Student: The binder covers a largely hydrophobic surface, a strand with helices and loops on either side, on a putative universal stress protein from Methanocella.

The target sequence is: MSNKIQIATDGSKYSQMAVDYGISMAKKLGASVIALYVVNLKSLEMYALGHHDDIGGYTGADAALKADGEKALAYVSSKCREAGVGVSTRMVRGYPSEEIIKLASSEGVDMIVVGNLGKTGLEHLLLGSVSEAIVKKAPCPVLVVRGSI

The starting minibinder, 94 residues long, is: MSEVAKEFVRILEETRENYKELKVKKIPEDLEKQARLLKKLLPDEPVDLILFMYKSGKWIVVEIPKDVSEDGVSEAKVYDDEEFKALMAEEAEQ

Backbone model:
Amino acid sequence: MSNKIQIATDGSKYSQMAVDYGISMAKKLGASVIALYVVNLKSLEMYALGHHDDIGGYTGADAALKADGEKALAYVSSKCREAGVGVSTRMVRGYPSEEIIKLASSEGVDMIVVGNLGKTGLEHLLLGSVSEAIVKKAPCPVLVVRGSI
Amino acid sequence: MSEVAKEFVRILEETRENYKELKVKKIPEDLEKQARLLKKLLPDEPVDLILFMYKSGKWIVVEIPKDVSEDGVSEAKVYDDEEFKALMAEEAEQ
């Protein structure tokens, strides 16, 4: 039997810490990794509200987000390869909490791994709105990985 | 498969079953034991971990600090939705 661990990455250094830890965990468990990057439609919507006349800028922002996602997923693939961990990658457009939950459910993952969202320490039990929605609707436990900056 | 890996797989399967059958108000002693065993099986990296579970209107939060002792006890806390919202409101104000 092989367990599956879903790692959601946005390419930030915070999500990279979660990626590194999640891969180490997957190696230790003999589990495979499903890496997800979500092209966040809310980010594109906020751009559109601020620059409604700029169609070229909107297209460029979308392409930049996709390029960032490709780089982030390539990092995960490279690290999994180095660790001998099976990996598949997915890039989708949508809202992060919805897409993270959807993929976790459809793939039957055993755990979702996410990084902190660049907020203050856990003594305040801060969860970003994305992380809270994920935990509440997830079909499995959610592991939040936090490092000091 | 190593003995450590077999034990961790067993814990994951039990955690999924506890997730489905979680009783309100009281943390099952099995869940705290499972959290401690998971900590011993996880990579020893200098990071803080929080395990979240939600079932039947209850939030289960297991904190695993990076500096916890070798037999470190992760605090497993249970909140209802109202308690959790109050905690998040306090955090948002800070």
């Amino acid at each position: 039997m092989s367990n599956k661990i879903q790692i959601a990455t946005d390419g930030s250094k915070y999500s990279q810490m979660a990626v590194d830890y999640g891969i180490s965990m997957a190696k230790k468990l003999g589990a495979s990794v499903i890496a997800l990057y979500v092209v966040n439609l809310k980010s594109l919507e906020m751009y559109a509200l601020g620059h409604h006349d700029d169609i070229g800028g909107y297209t460029g922002a979308d392409a930049a987000l996709k390029a960032d996602g490709e780089k982030a997923l390539a990092y995960v693939s490279s690290k999994c390869r180095e660790a001998g961990v099976g990996v598949s990658t997915r890039m989708v457009r949508g809202y992060p909490s919805e897409e993270i939950i959807k993929l976790a459910s459809s793939e039957g993952v055993d755990m979702i791994v996410v990084g902190n969202l660049g907020k203050t320490g856990l003594e305040h039990l801060l969860l970003g709105s994305v992380s809270e929605a994920i935990v509440k609707k997830a079909p499995c436990p959610v592991l939040v990985v936090r490092g000091s900056i | 498969m190593s003995e450590v890996a077999k034990e961790f797989v067993r814990i994951l399967e039990e955690t999924r079953e506890n997730y489905k059958e979680l009783k309100v108000k009281k943390i099952p002693e099995d869940l705290e034991k499972q959290a401690r065993l998971l900590k011993k099986l996880l990579p020893d990296e200098p990071v803080d971990l929080i395990l979240f579970m939600y079932k039947s209107g209850k939030w289960i939060v297991v904190e695993i600090p990076k500096d916890v002792s070798e037999d470190g006890v992760s605090e497993a806390k249970v909140y209802d939705d109202e308690e959790f919202k109050a905690l998040m409101a306090e955090e948002a104000e800070q």

How do they fit together?

Tutor: All structures and binding effects here are computational predictions, with no experimental measurements behind them. Binder residues D48, I50 and F52 make backbone hydrogen bonds with target R146, V144 and V142, pairing the binder's first strand with the target's. The binder loop before that strand lies against target Y21, while binder Y54 and W59 rest on target V135 and K136.

Student: Does the R16Y, K40E variant lose affinity for the target?

Tutor: No, predicted affinity is preserved. Binder position 16, in the first helix, has no lasting target contact as arginine or tyrosine. In the second helix, K40 only grazes target K28, whereas E40 makes a backbone hydrogen bond to it. Binder F8 meanwhile loses target L29. The starting design remains the current lead.

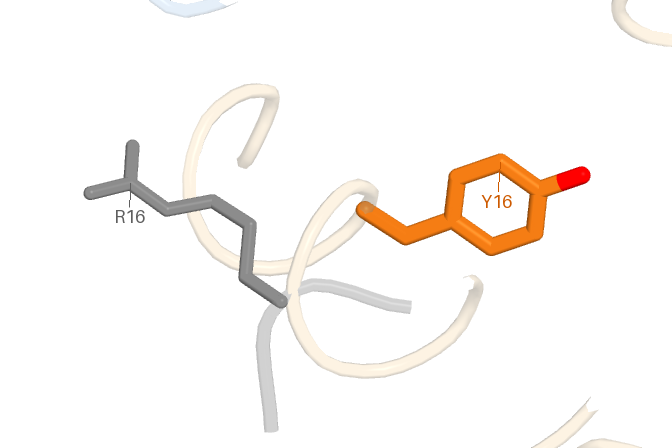
R16Y, with the old binder laid onto the new pose, the old side chain gray and the new orange; target residues, blue in close-ups, are too distant to appear here. Here and below, any dashes link polar atoms that lie close in one sampled model; the description keeps to bonds found in a majority of the models.

Student: Explain whether the L41Y, D48I variant gains or loses affinity compared with the current lead.

Tutor: It loses a great deal of predicted affinity. Binder L41, in the second helix, has a backbone hydrogen bond to target K28, and loop residue D48 pairs with and lies against target R146. The variant cannot be placed reliably, so its contacts are unknown. Removing a negative charge beside arginine may hurt, as may the bulkier tyrosine.

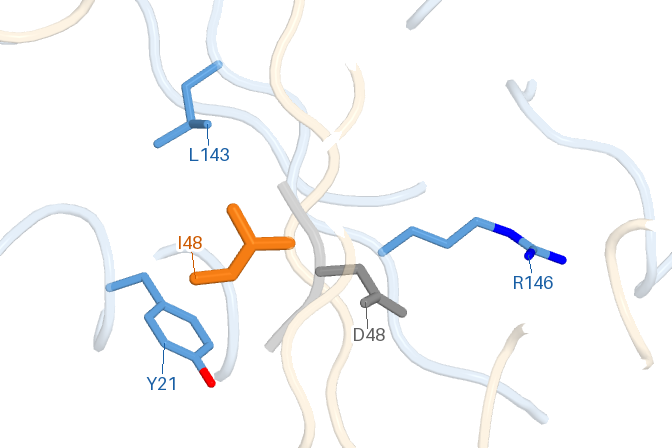
D48I beside target Y21, L143 and R146.

Student: Should I expect D81M with Q94V to leave binding intact, or change it?

Tutor: Expect a change, much for the worse. Binder D81, in the third helix, forms a salt bridge with target K136, while terminal Q94 has no stable contact. No dependable complex emerges for the variant. Methionine cannot make that bridge, a plausible cause, though the mutations are not separated.

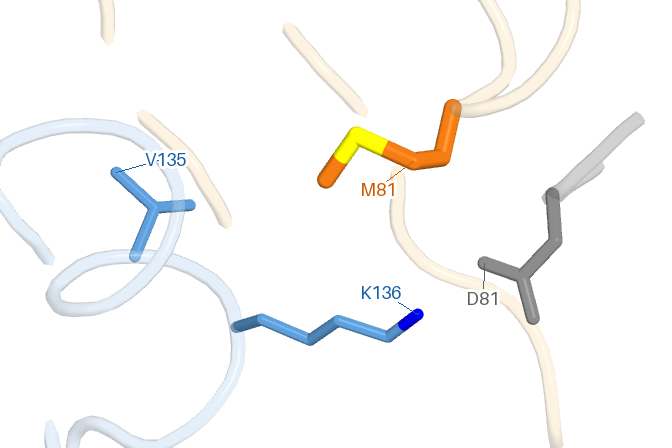
D81M laid onto the earlier design's pose, with target V135 and K136.

Student: True or false: D48T with M53I strengthens binding.

Tutor: False; predicted binding gets weaker. Binder T48 keeps the backbone bond to target R146 but loses aspartate's packing there. On the binder's first strand, I53 touches target P141 as methionine does. The pose shifts: binder L41 and L42 gain packing on target K28 and Y21, but binder P43 loses target M25 and K28, and binder L49 loses target L143. Either mutation could be responsible.

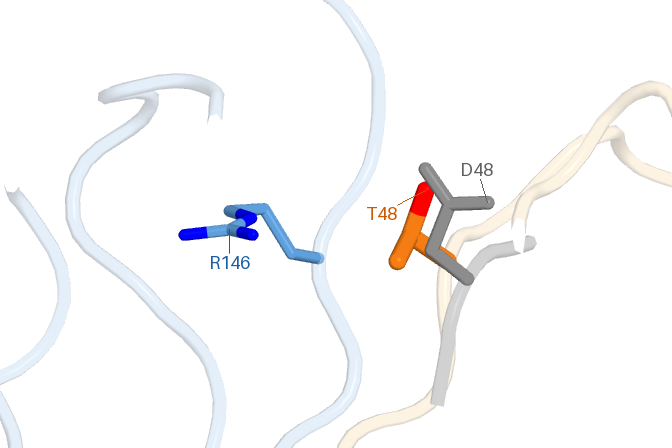
D48T next to target R146.

Student: Which direction does binding move with F8M and Y54E?

Tutor: Sharply downward, in the prediction. Binder F8, in the first helix, leans on target L29, and Y54 covers target V135 and K136. The variant's placement is uncertain. Glutamate might seem a good partner for lysine, but it probably cannot replace a ring lying across valine and lysine's hydrocarbon stem. Losing the F8 ring may also matter.

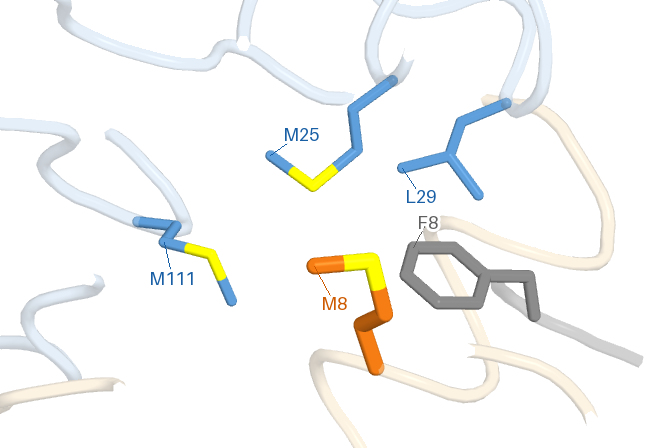
F8M overlaid on the earlier design's pose, with target M25, L29 and M111.

Student: Does the L41G, Q94R variant lose affinity?

Tutor: No, computed affinity holds. Binder L41's backbone hydrogen bond to target K28 gives way to a faint touch of glycine on target K28 and L29, and position 94 still has no steady partner. The leucine appears dispensable, but the current lead is unchanged.

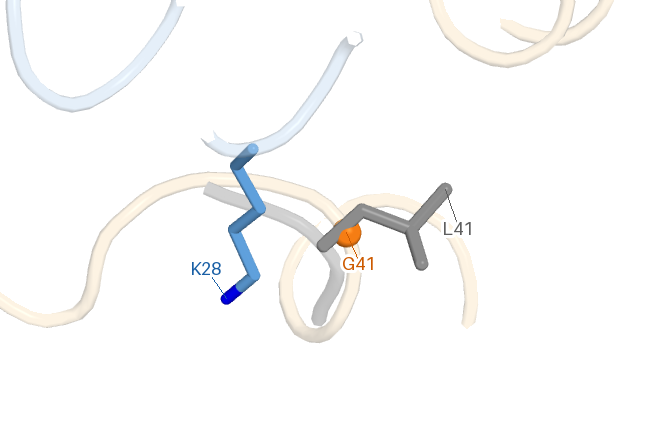
L41G near target K28.

Student: Explain whether L42T with V47Y gains or loses affinity against the current lead.

Tutor: It gains predicted affinity, by a wide margin. Both positions lie in the loop before the binder's first strand. L42 contacts target M25 and K28, whereas T42 packs against target Y21 and hydrogen bonds to it. Y47 keeps valine's contacts with target Y21 and V145 and also reaches M17 and R146, so the larger ring plausibly fills this surface better.

Binder P43 loses target Y21 and S24, but binder L38 gains target M25 and L143, and binder V9 gains target N3. The credit belongs to the pair, and both carry forward in the current lead.

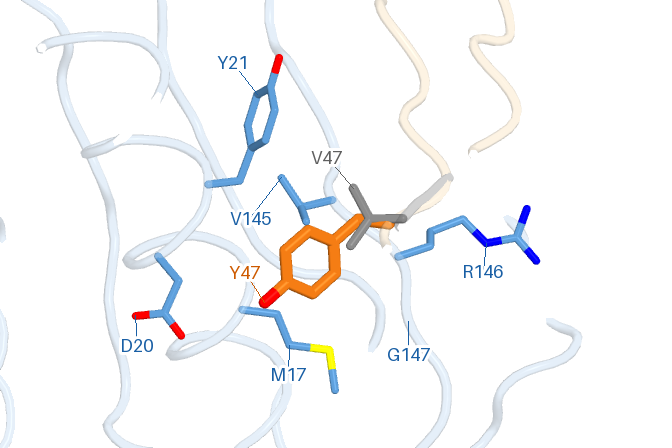
V47Y among target M17, D20, Y21, V145, R146 and G147.

Student: Should I expect Y54L with E91R to leave binding intact, or change it?

Tutor: Expect it to become far weaker. Binder Y54 lies on target V135 and K136, while E91, in the third helix, now only brushes target H124 and L126. The variant has no trustworthy pose. Leucine keeps position 54 hydrophobic, so if the loss originates there, hydrophobicity alone is insufficient.

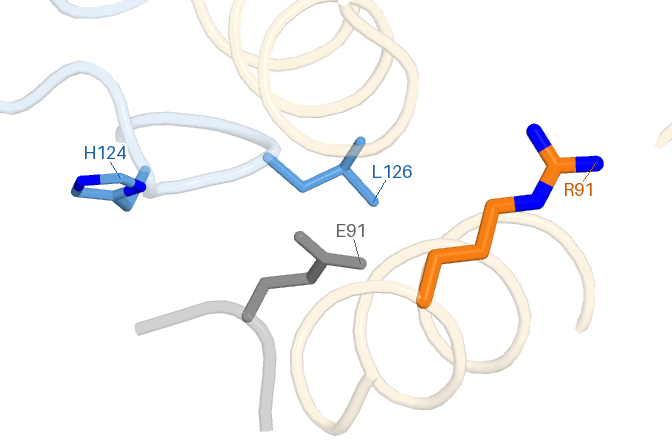
E91R laid onto the earlier design's pose, near target H124 and L126.

Student: True or false: L38R with Y54I strengthens binding.

Tutor: False; modelled binding gets much weaker, with no reliable arrangement to inspect. Binder L38, in the second helix, sits against target M25 and L143, a greasy patch where burying a charge is probably costly. Isoleucine also removes the ring over target V135 and K136. Either could explain the loss.

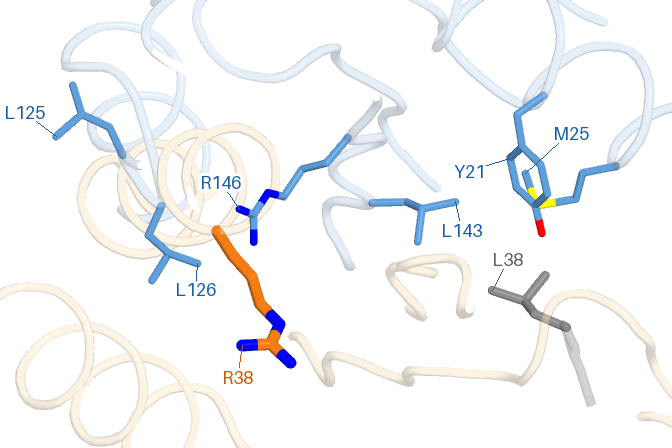
L38R overlaid on the earlier design's pose, with target residues including Y21, M25 and L143.

Student: Which direction does binding move with L38Y and E45P?

Tutor: Steeply downward, as computed, and the new contacts cannot be determined. Tyrosine may be too large for binder L38's place against target M25 and L143. Binder loop residue E45 lies on target Y21 and hydrogen bonds to S24; proline removes its carboxylate and restricts the backbone, which could distort the loop.

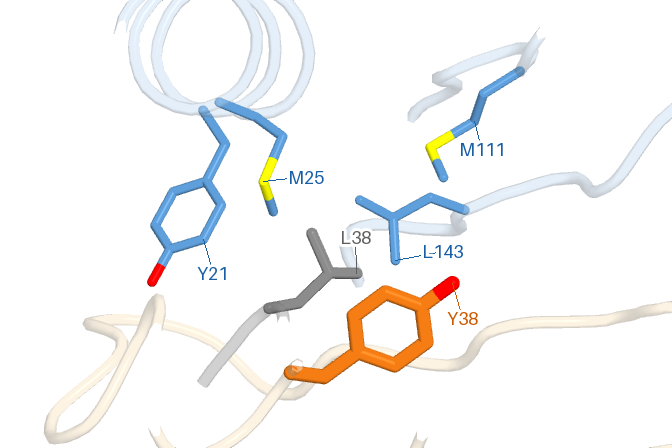
L38Y with target Y21, M25, M111 and L143.

Student: Does the D48H, I50F variant lose affinity?

Tutor: Yes, much of the predicted affinity is lost. Binder D48 and I50 make backbone bonds with target R146 and V144, and I50 also rests against R146. The variant finds no convincing position. Bulkier rings might disturb the strand pairing, and histidine removes the negative charge near the target arginine.

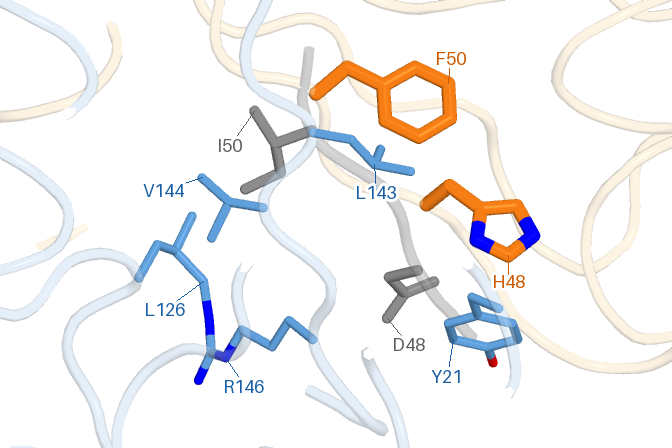
I50F and D48H with target Y21, L126, L143, V144 and R146.

Student: Explain whether the A5E, E91H variant gains or loses affinity compared with the current lead.

Tutor: Neither; predicted affinity is conserved. In the binder's first helix, A5 touches target L29, while E5 touches target K28 instead. Binder H91 skims target H124 and L126 just as glutamate does. These look like tolerant edge positions, and neither mutation is kept.

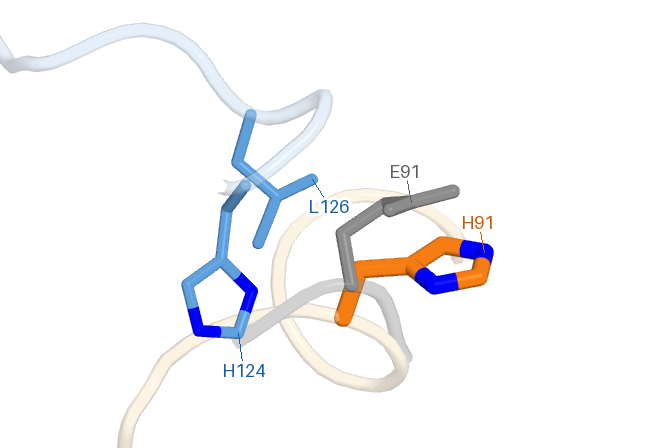
E91H beside target H124 and L126.

Student: Should I expect A5G with L87F to leave binding intact, or change it?

Tutor: Expect it to stay intact. Glycine reduces binder A5's packing on target L29 to a light touch. In the third helix, L87 hardly reaches target L126, and F87 has no consistent contact. Binder I50 also loses its packing on target R146. These contacts seem to matter little here, and the current lead stays.

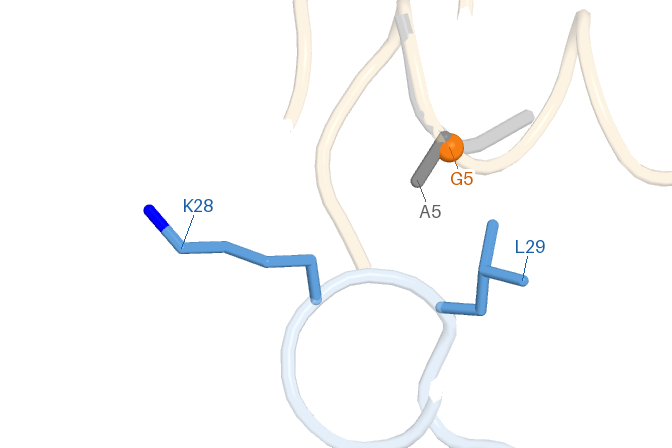
A5G near target K28 and L29.

Student: True or false: L49A with F52G strengthens binding.

Tutor: True, predicted binding improves. Both mutations shrink side chains on the binder's first strand. L49 touches target Y21 and V145, while A49 touches Y21 and L143. G52 gives up phenylalanine's packing on target L127, V135 and V144 but keeps the backbone bond to V142.

Binder T42 trades target Y21 for S24, binder L38 gains target Y21, and binder F84 gains target E132. Less bulk may let the surrounding helices settle better, though the contacts do not fully explain the gain. Both mutations join the current lead.

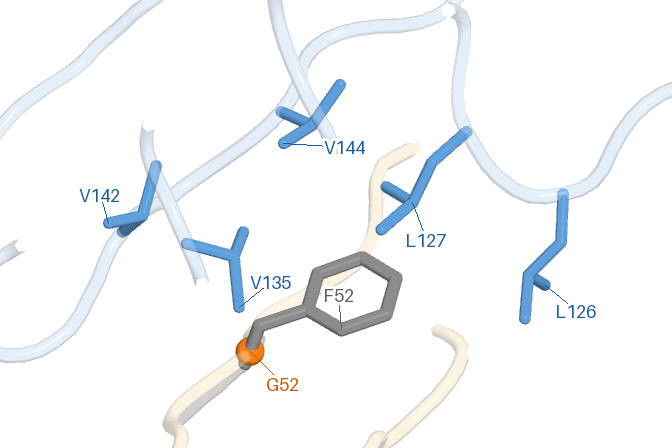
F52G with target L126, L127, V135, V142 and V144.

Student: Which direction does binding move with T42L and E91Y?

Tutor: Nowhere; the prediction stays flat. Binder T42 touches target S24, while the restored leucine spans Y21, S24, M25 and K28. Binder E91 now hydrogen bonds with target H124 and L126 and lies against L126; tyrosine drops those bonds and rests on L125 and L126. Binder L41 loses packing on target L29, as does binder M88 on target L127. Gains and losses may cancel, and neither mutation is kept.

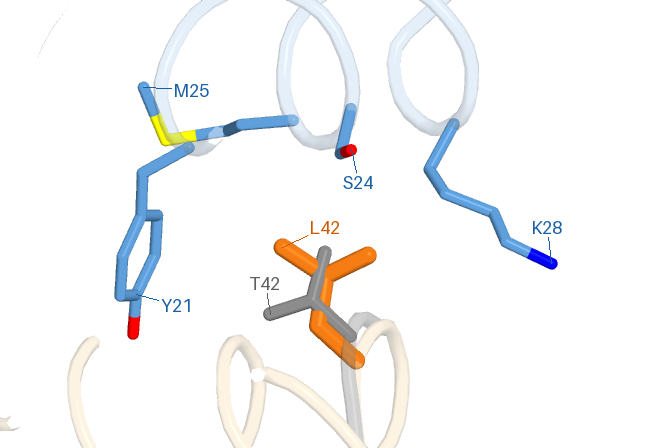
T42L with target Y21, S24, M25 and K28.

Student: Does the M53D, Q94R variant lose affinity?

Tutor: Yes, computed affinity falls heavily, leaving the bound arrangement unresolved. Binder M53 lies against target C140 and P141, whereas Q94 only grazes target H124. Since Q94R is tolerated alongside L41G in an earlier design, the likelier cause is a short, charged aspartate facing a nonpolar patch.

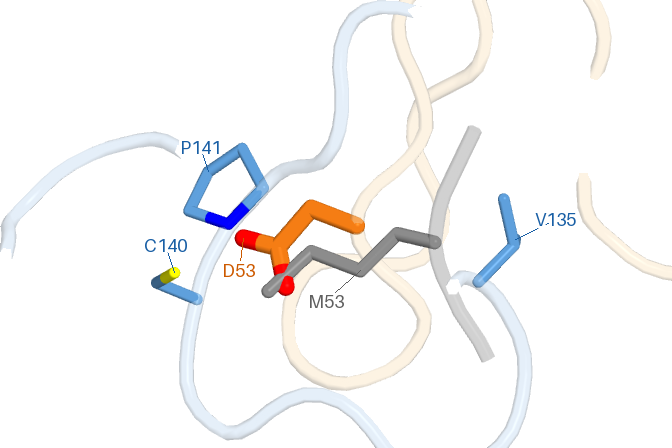
M53D near target V135, C140 and P141.

Student: Which design is best overall, and what does this target want from a binder?

Tutor: The best carries L42T, V47Y, L49A and F52G. It is predicted to bind far better than the start, with a confidently modelled interface.

Its sequence is: MSEVAKEFVRILEETRENYKELKVKKIPEDLEKQARLLKKLTPDEPYDAILGMYKSGKWIVVEIPKDVSEDGVSEAKVYDDEEFKALMAEEAEQ

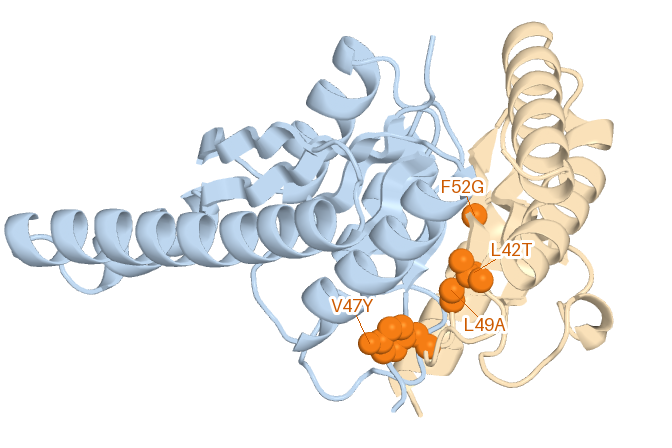
The final complex, with the target pale blue, the binder pale orange and side chains that differ from the start as orange spheres.

Tutor: The predictions favor backbone pairing from binder positions 48, 50 and 52 to target R146, V144 and V142, with small residues at 49 and 52 together. On one flank, they favor binder Y47 over target M17, Y21 and V145, introduced along with T42, although leucine also appears acceptable at 42. Binder L38 suits target M25 and L143. On the other flank, they favor keeping binder M53 on target C140 and P141, aromatic Y54 and W59 on target V135 and K136, and hydrophobic F84 and M88 on the target's L125 to L127 loop.

Because the mutations come in pairs, the warnings are inferences. Every design replacing binder D48 or Y54 fares worse. The predictions also argue against charge or extra bulk at binder 38, a ring at 50, an acid at 53, proline at 45, and removing D81, the starting design's salt bridge to target K136. Binder positions 5, 87, 91 and 94 each accept some substitutions, but with no predicted gain.